Variants of an antibody Fv against a bacterial EthD domain-containing protein

The target, an EthD domain-containing protein: MTIRVAVCYGQPDDPAAFDEHYERVHIPLASKVPGLTGYTYSKASSLDGSAPPYYSVASLFFPDAETLRAGLTSPEMAAAAGDVPNFATGGATLFTHEEVSVLDVG

The starting Fv, with VH and VL each numbered sequentially: VH: QVQLQESGPGLVKPSQTLSLTCSFSGFSLSTYGTTVGWIRQPSGKGLEWLAHIWDDGYTAYNPSLKSRLTISKDTSKNQVSLKITSVTAADTAVYFCAHVDILIGALAYWGQGTLVTVSS VL: DIQMTQSTSSLSASVGDRVTITCRASQSIMNNLNWYQQKPGKAVKLLIYYGSNLQSGVPSRFSGSGSGTDYTLTISSLQQEDFATYFCQQLEPDFWTFGQGTKLEIK

Structure prediction before any mutation:
């Protein structure tokens, strides 16, 4: 089982400042969260060229509910969560879900 | 809007079982990482954590009270329940349920509390 | 388990005063400390999370500071509505720990 914690960031007031802080400060903090099996982030684009609903999306992956619980309550997660106001002027939306594999093509 | 509301019997006789229900809206216990807990406050005293339950059914109990506590959930009804057995006057308190906002790691959402009095 | 200590059980102050409430953790908690306000007859309210972050809707006269084991809640100019009890708190997966509370009484 793989559980994903998604963090969707709204459009920031200053995208360059968001990117600089996220890469220099936030990623090192969030990468220390115990139990992660993966951590990815991306900038969004809409297929039709319009403004996307989120500026960027980050994913934290955990192997099970017990490991997720330990990660979410860790000092490292608290430090990462506490850093979000320093760069996320457009807000952050967080949700979780299980990843279910439907197709695996090589 | 996240909202929580406690319901309970108001008055319970010594030695009986106290049953409390937390009904909530604006979130679901089907969501990974979701937690609801119970805290009580005797008159003029501080906040005492009793128990909490996670979406996956993992439970934690205050060790000093663990033998008398049972927390459970009904995900389809958006409810969390607490039972306290063999009550005494020391169990007289206001009982709160609360929900952790996982983005901030804090009890951002509390019910208004329900008073339970243990008296003959 | 981590223990949270609020050494002052009550304080008296006047409207307009600057008030500081302290909380000490039994070990370093890396700013993972929350502050709550409880007014008589009202629900408990989150004020500060992660040591210094102000919760939405909380007046800017409230601030949190500290690091390691020592944390403070400051009210820069006390208002009549700030008469309340203030609790610090730390969350662990298996145990939620509150300080004993500090009751703020207005002269």
């Amino acid at each position: 089982m793989t559980i994903r914690v998604a963090v969707c960031y709204g459009q920031p007031d200053d995208p360059a400042a968001f990117d600089e802080h996220y890469e220099r400060v936030h990623i090192p903090l969030a990468s220390k969260v115990p139990g992660l099996t993966g951590y990815t982030y991306s900038k969004a684009s809409s297929l039709d060229g319009s403004a996307p609903p989120y500026y960027s999306v980050a994913s934290l992956f955990f192997p099970d509910a017990e490991t997720l619980r330990a990660g979410l309550t860790s000092p490292e997660m608290a430090a990462a969560a506490g850093d979000v106001p320093n760069f996320a002027t457009g807000g952050a939306t967080l949700f979780t879900h299980e990843e279910v594999s439907v197709l695996d093509v090589g | 809007q996240v909202q929580l509301q406690e319901s309970g019997p108001g008055l319970v006789k010594p030695s009986q079982t106290l049953s409390l229900t937390c009904s909530f809206s604006g979130f679901s216990l089907s969501t990974y990482g979701t937690t609801v807990g119970w805290i009580r406050q005797p008159s003029g005293k501080g906040l005492e954590w009793l128990a909490h339950i996670w979406d996956d059914g993992y439970t934690a109990y205050n060790p000093s009270l663990k033998s008398r506590l049972t927390i459970s959930k009904d995900t389809s009804k958006n409810q969390v329940s607490l039972k306290i057995t063999s009550v005494t006057a020391a169990d007289t308190a206001v009982y709160f349920c609360a929900h952790v906002d996982i983005l901030i790691g804090a009890l951002a959402y509390w019910g208004q509390g329900t008073l339970v009095t243990v008296s003959s | 388990d981590i223990q949270m200590t609020q050494s002052t059980s009550s304080l008296s102050a006047s409207v307009g005063d600057r008030v500081t409430i302290t909380c000490r953790a039994s070990q370093s908690i890396m700013n993972n400390l929350n502050w709550y306000q409880q007014k008589p007859g009202k629900a408990v309210k989150l004020l500060i999370y992660y040591g210094s972050n102000l919760q939405s809707g909380v007046p800017s006269r409230f601030s949190g500071s500290g690091s390691g084991t020592d944390y403070t809640l400051t009210i820069s100019s006390l208002q009549q509505e700030d008469f309340a009890t203030y609790f610090c708190q730390q969350l662990e997966p298996d145990f939620w720990t509150f300080g004993q509370g500090t009751k703020l009484e207005i002269k």

All structures and binding outcomes here were computed, and none was checked by experiment.

1. The model said that VL N53R weakened the interface. The asparagine, in CDR-L2, had hydrogen-bonded to the backbone of target G82, and the much longer arginine may have been unable to do so. The variant could not be placed reliably, and the starting design remained the current lead.

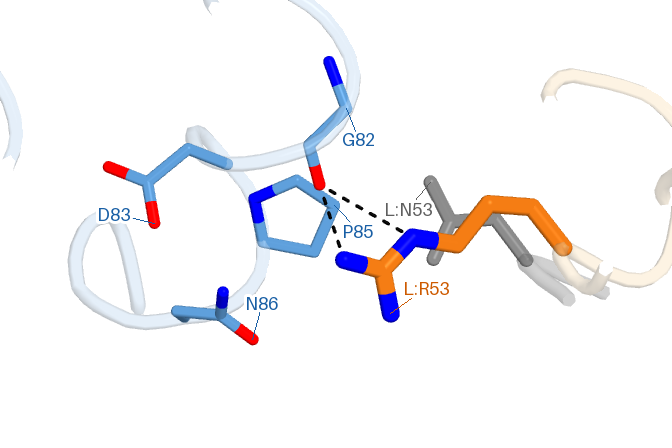
VL N53R near target G82, D83, P85 and N86, with the old side chain gray, the new one orange and target residues blue. Dashes in these pictures mark polar contacts in a single prediction; the description keeps to bonds found in a majority of the models.

2. For VH Y32P, in CDR-H1, the predicted consequence was improved binding. Tyrosine had lain against target M1, I3, T96, H97 and E98. Proline gave up M1 and E98, including a hydrogen bond to the latter, but kept the rest and the backbone hydrogen bond to target T96. Elsewhere, VH I102 gained contact with target L72. Proline's ring restricts the backbone and may have held the loop in a suitable shape. This variant became the current lead.

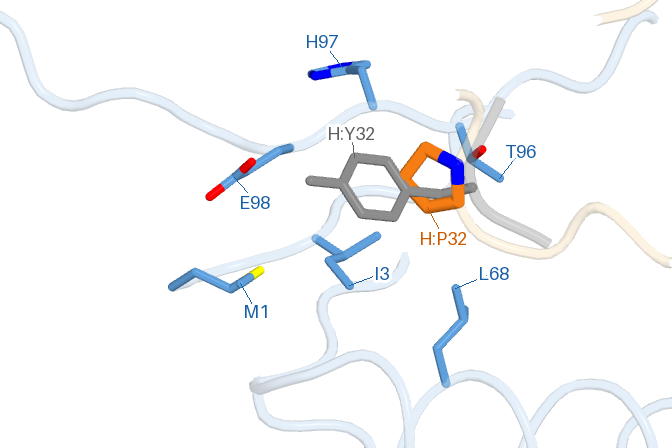
VH Y32P beside target M1, I3, T96, H97 and E98.

3. Once VH W54L was introduced, predicted binding weakened sharply. This CDR-H2 tryptophan had rested against R69 and T73 on a target helix. The leucine variant had no dependable pose, perhaps because a smaller, branched side chain could not replace the broad face of the indole.

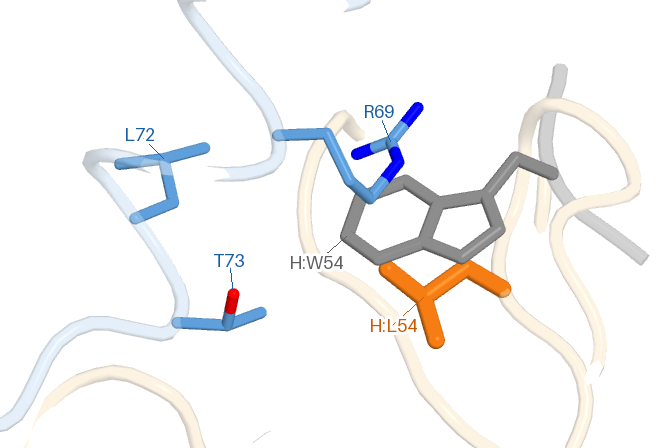
VH W54L with target R69, L72 and T73.

4. The VL M30W variant was expected to bind less strongly than the current lead. At this CDR-L1 position, methionine and tryptophan both touched target P75, so the added bulk found no new partner. The contacts did not explain the decline, and methionine stayed.

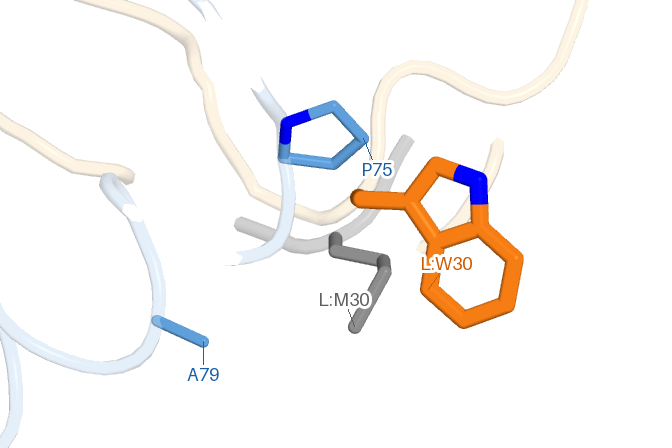
VL M30W near target P75 and A79.

5. Edited by VL N53Y, the Fv bound less strongly in the model. In the current lead, the asparagine only grazed target G82 and P85, whereas tyrosine settled against G82. Closer contact thus brought no benefit. With arginine also unfavorable, the position seemed to prefer a small polar residue.

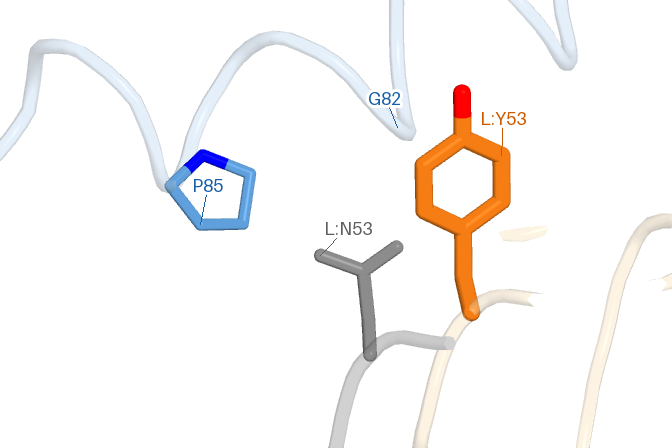
VL N53Y beside target G82 and P85.

6. Given VH T31S and VH P32S together, the binder was predicted to bind far worse. The threonine had only brushed target T96, while the proline had supplied the contacts with target I3, T96 and H97. No trustworthy pose emerged, and this round alone could not divide the loss between the two CDR-H1 mutations.

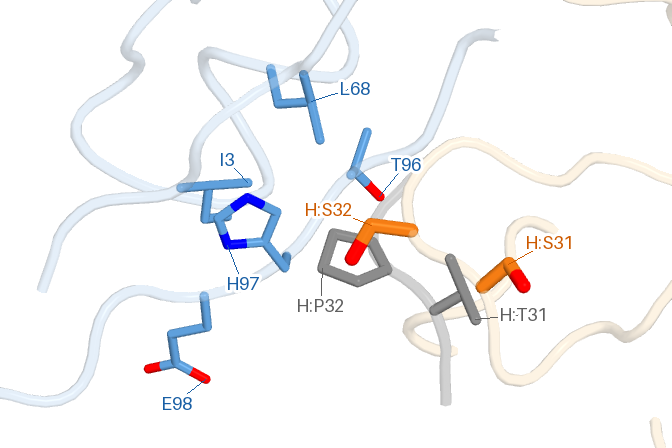
VH T31S and VH P32S with target I3, T96, H97 and E98.

7. According to the model, VH P32S alone greatly weakened the interface, leaving the Fv without a reliable position on the target. This mutation was therefore sufficient for a loss like that of round 6. Serine is polar and allows more backbone movement, so it plausibly sacrificed both loop rigidity and nonpolar contact with target I3.

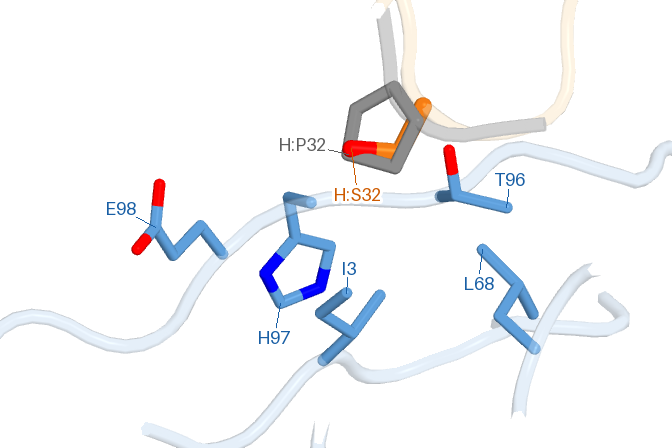
VH P32S near target I3, L68, T96 and H97.

8. For VH W54E combined with VL N32M, the computed result was much worse binding. The tryptophan had covered target R69 and T73, while the CDR-L1 asparagine scarcely reached target A78. Glutamate can pair with arginine in principle, but there was no credible pose to support such a bond. Losing the indole was a likely cause, given round 3, although neither mutation was tested alone.

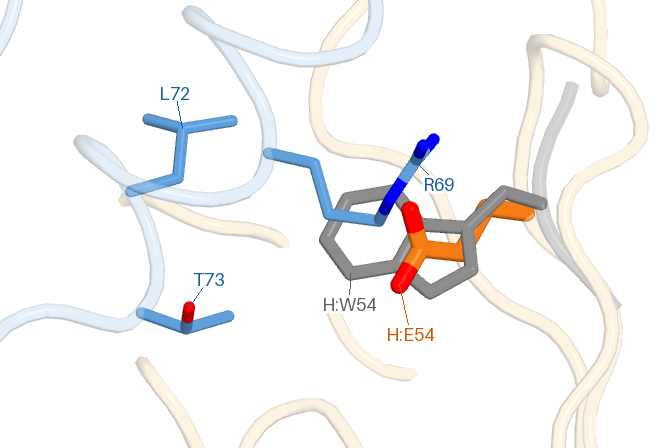
VH W54E laid onto the earlier design's pose, with target R69, L72 and T73.

9. When VH W54Y was introduced, modelled binding fell steeply. Tyrosine kept an aromatic ring at the position that had faced target R69 and T73, yet the placement of the Fv became uncertain. Aromatic character alone was apparently insufficient, suggesting that the size and shape of tryptophan's fused rings mattered.

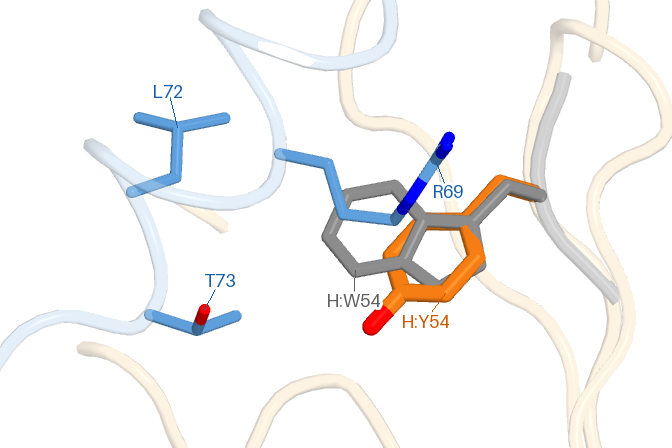
VH W54Y overlaid on the earlier design's pose, beside target R69, L72 and T73.

10. The VH D56S variant probably bound much less strongly, by the model's estimate. The CDR-H2 aspartate had touched target A65 and formed a salt bridge with target R69. Neutral serine cannot supply that charge pairing, which may explain why the variant found no settled pose.

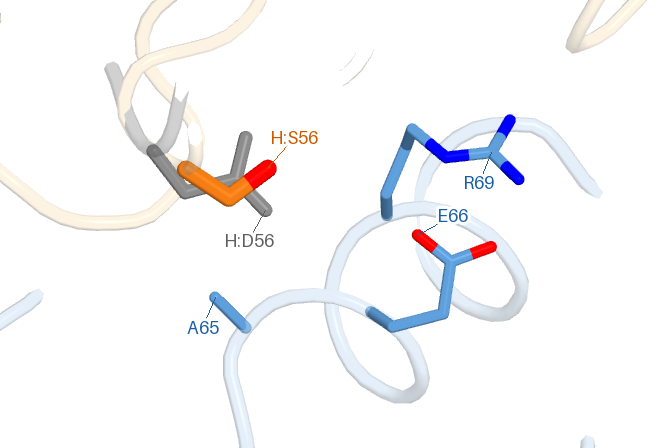
VH D56S with target A65, E66 and R69.

11. Edited by VH P32V, the Fv was expected to bind far less strongly. Valine is nonpolar and close to proline in size, but no reliable arrangement against target I3, T96 and H97 emerged. This suggested that proline contributed through its ring shape or backbone restraint as well as its hydrophobic surface.

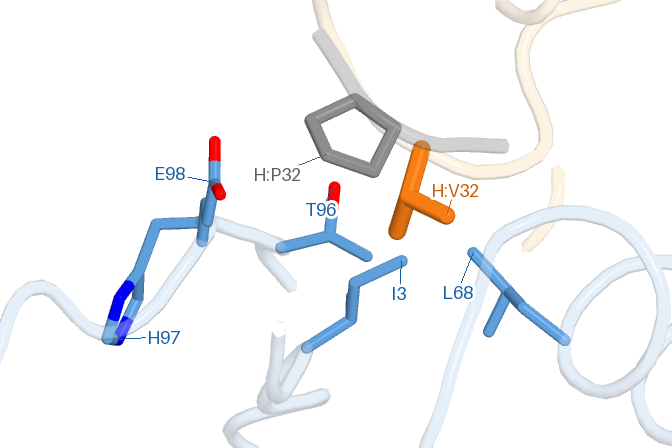
VH P32V placed on the earlier design's pose, near target I3, T96 and H97.

12. Given VH P32S and VL N32W, the binder did far worse in the prediction. Tryptophan offered more surface where the VL asparagine had lightly touched target A78, but the complex could not be modelled with confidence. Because VH P32S was so damaging alone, the round showed only that the tryptophan did not rescue it.

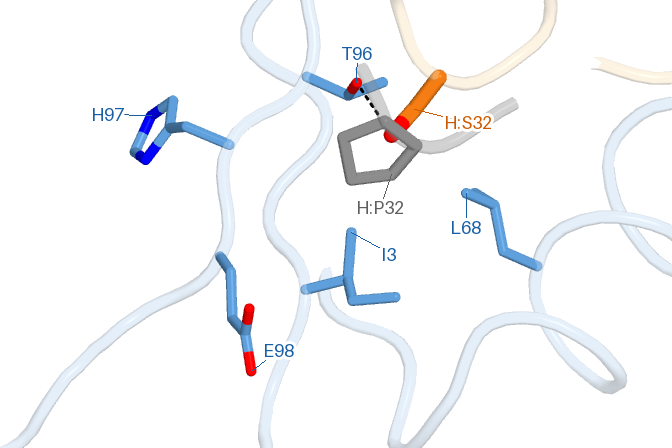
VH P32S beside target I3, T96, H97 and E98.

13. The model indicated that VH P32S with VL N53R severely weakened the interface. The pair replaced the proline lying against target I3, T96 and H97 and the asparagine skimming target G82 and P85, and left no convincing pose. Each mutation had been unfavorable separately, and the current lead still carried only VH Y32P.

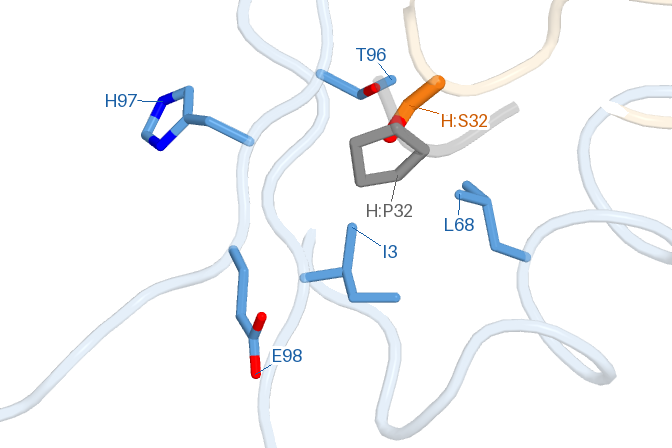
VH P32S with target I3, L68, T96 and H97.

14. For VH P32L, the predicted consequence was much poorer binding. The larger aliphatic side chain yielded no dependable fit against target I3, T96 and H97. Serine, valine and leucine all lack proline's restraint, and presumably also the reach that had let the original tyrosine compensate through target M1 and E98.

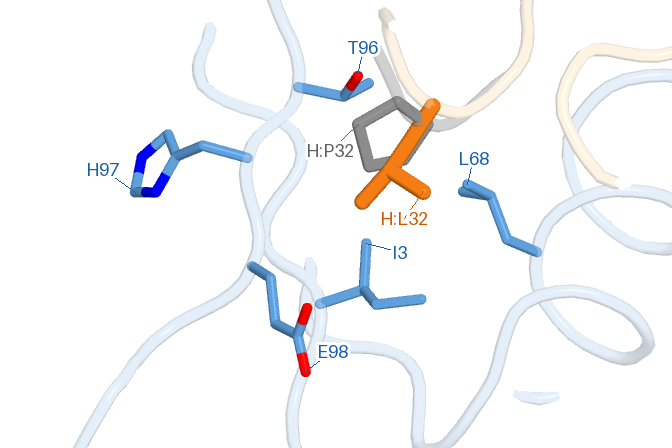
VH P32L near target I3, T96, H97 and E98.

15. When VH L103A and VL Y49W were introduced together, predicted binding improved greatly. In CDR-H3, alanine preserved leucine's contact with target L94. In the VL framework, tyrosine had only just reached target P85, whereas tryptophan lay across target A81, G82 and P85. These small residues leave an exposed helical surface that could suit a flat indole. That offered a plausible explanation, but neither mutation was isolated, so the gain belonged to the pair. Both entered the current lead.

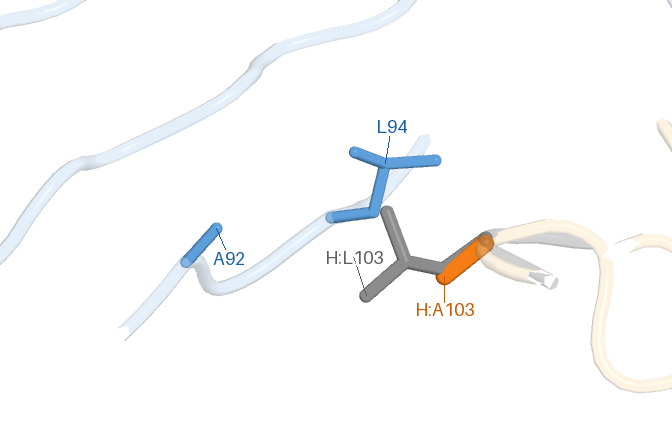
VH L103A beside target A92 and L94.

16. The VL P93E variant was predicted to bind more strongly than the current lead. In CDR-L3, proline had contacted target T73. Glutamate kept that contact and added a salt bridge to target R69, which also remained paired with VH D56. A second acidic partner for this arginine probably accounted for the gain, and the mutation was retained.

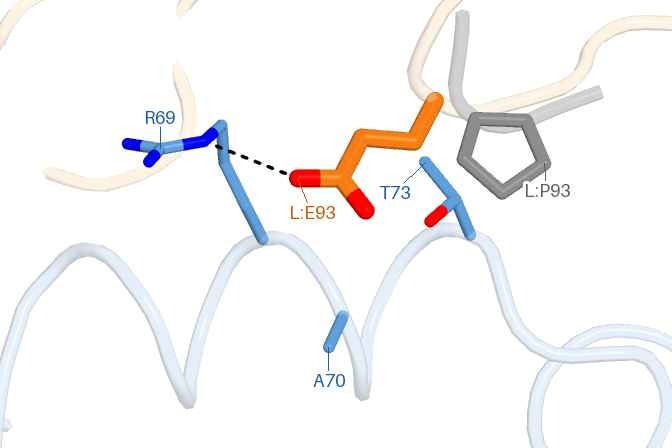
VL P93E with target R69, A70 and T73.

The best design of the series carried VH Y32P, VH L103A, VL Y49W and VL P93E. It ranked far above the start, and its interface was predicted with confidence.

Its sequence was: VH: QVQLQESGPGLVKPSQTLSLTCSFSGFSLSTPGTTVGWIRQPSGKGLEWLAHIWDDGYTAYNPSLKSRLTISKDTSKNQVSLKITSVTAADTAVYFCAHVDIAIGALAYWGQGTLVTVSS VL: DIQMTQSTSSLSASVGDRVTITCRASQSIMNNLNWYQQKPGKAVKLLIWYGSNLQSGVPSRFSGSGSGTDYTLTISSLQQEDFATYFCQQLEEDFWTFGQGTKLEIK

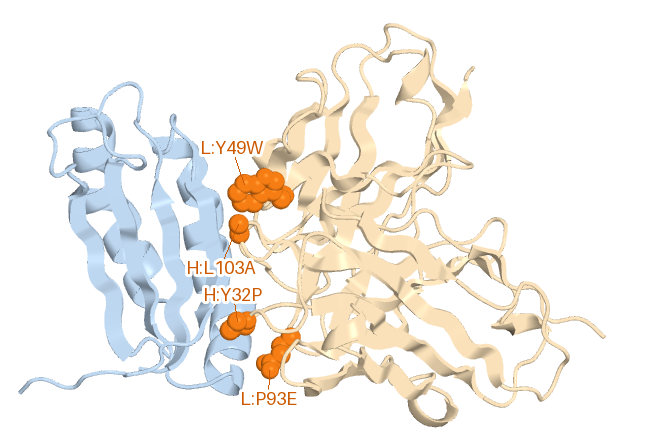
The whole final complex, with the target pale blue, the binder pale orange and side chains that differ from the start shown as orange spheres.

Overall, the predictions favored a binder that engaged three parts of this target. Around target R69 and T73, they favored aromatic surface flanked by negative charge: VH W54 and VH Y58 lay against the arginine, while VH D56 and VL E93 formed salt bridges with it. On the target's strands, they favored a rigid proline at VH 32, meeting target I3, T96 and H97 with a backbone hydrogen bond to T96. Nearby, nonpolar VH I102 and VH A103 met target L94, and the isoleucine also reached target L72. Along the helical stretch from target A78 to P85, the best design offered the flat rings of VL W49 and VL Y50, with the small VL N53 hydrogen-bonded to the backbone of target G82. The support for VL W49 and VH A103 applied only to the two together.

The predictions argued most strongly against leucine or tyrosine at VH 54, serine in place of the acid at VH 56, and serine, valine or leucine at VH 32. They also disfavored arginine or tyrosine at VL 53 and tryptophan at VL 30, where larger side chains lowered predicted binding.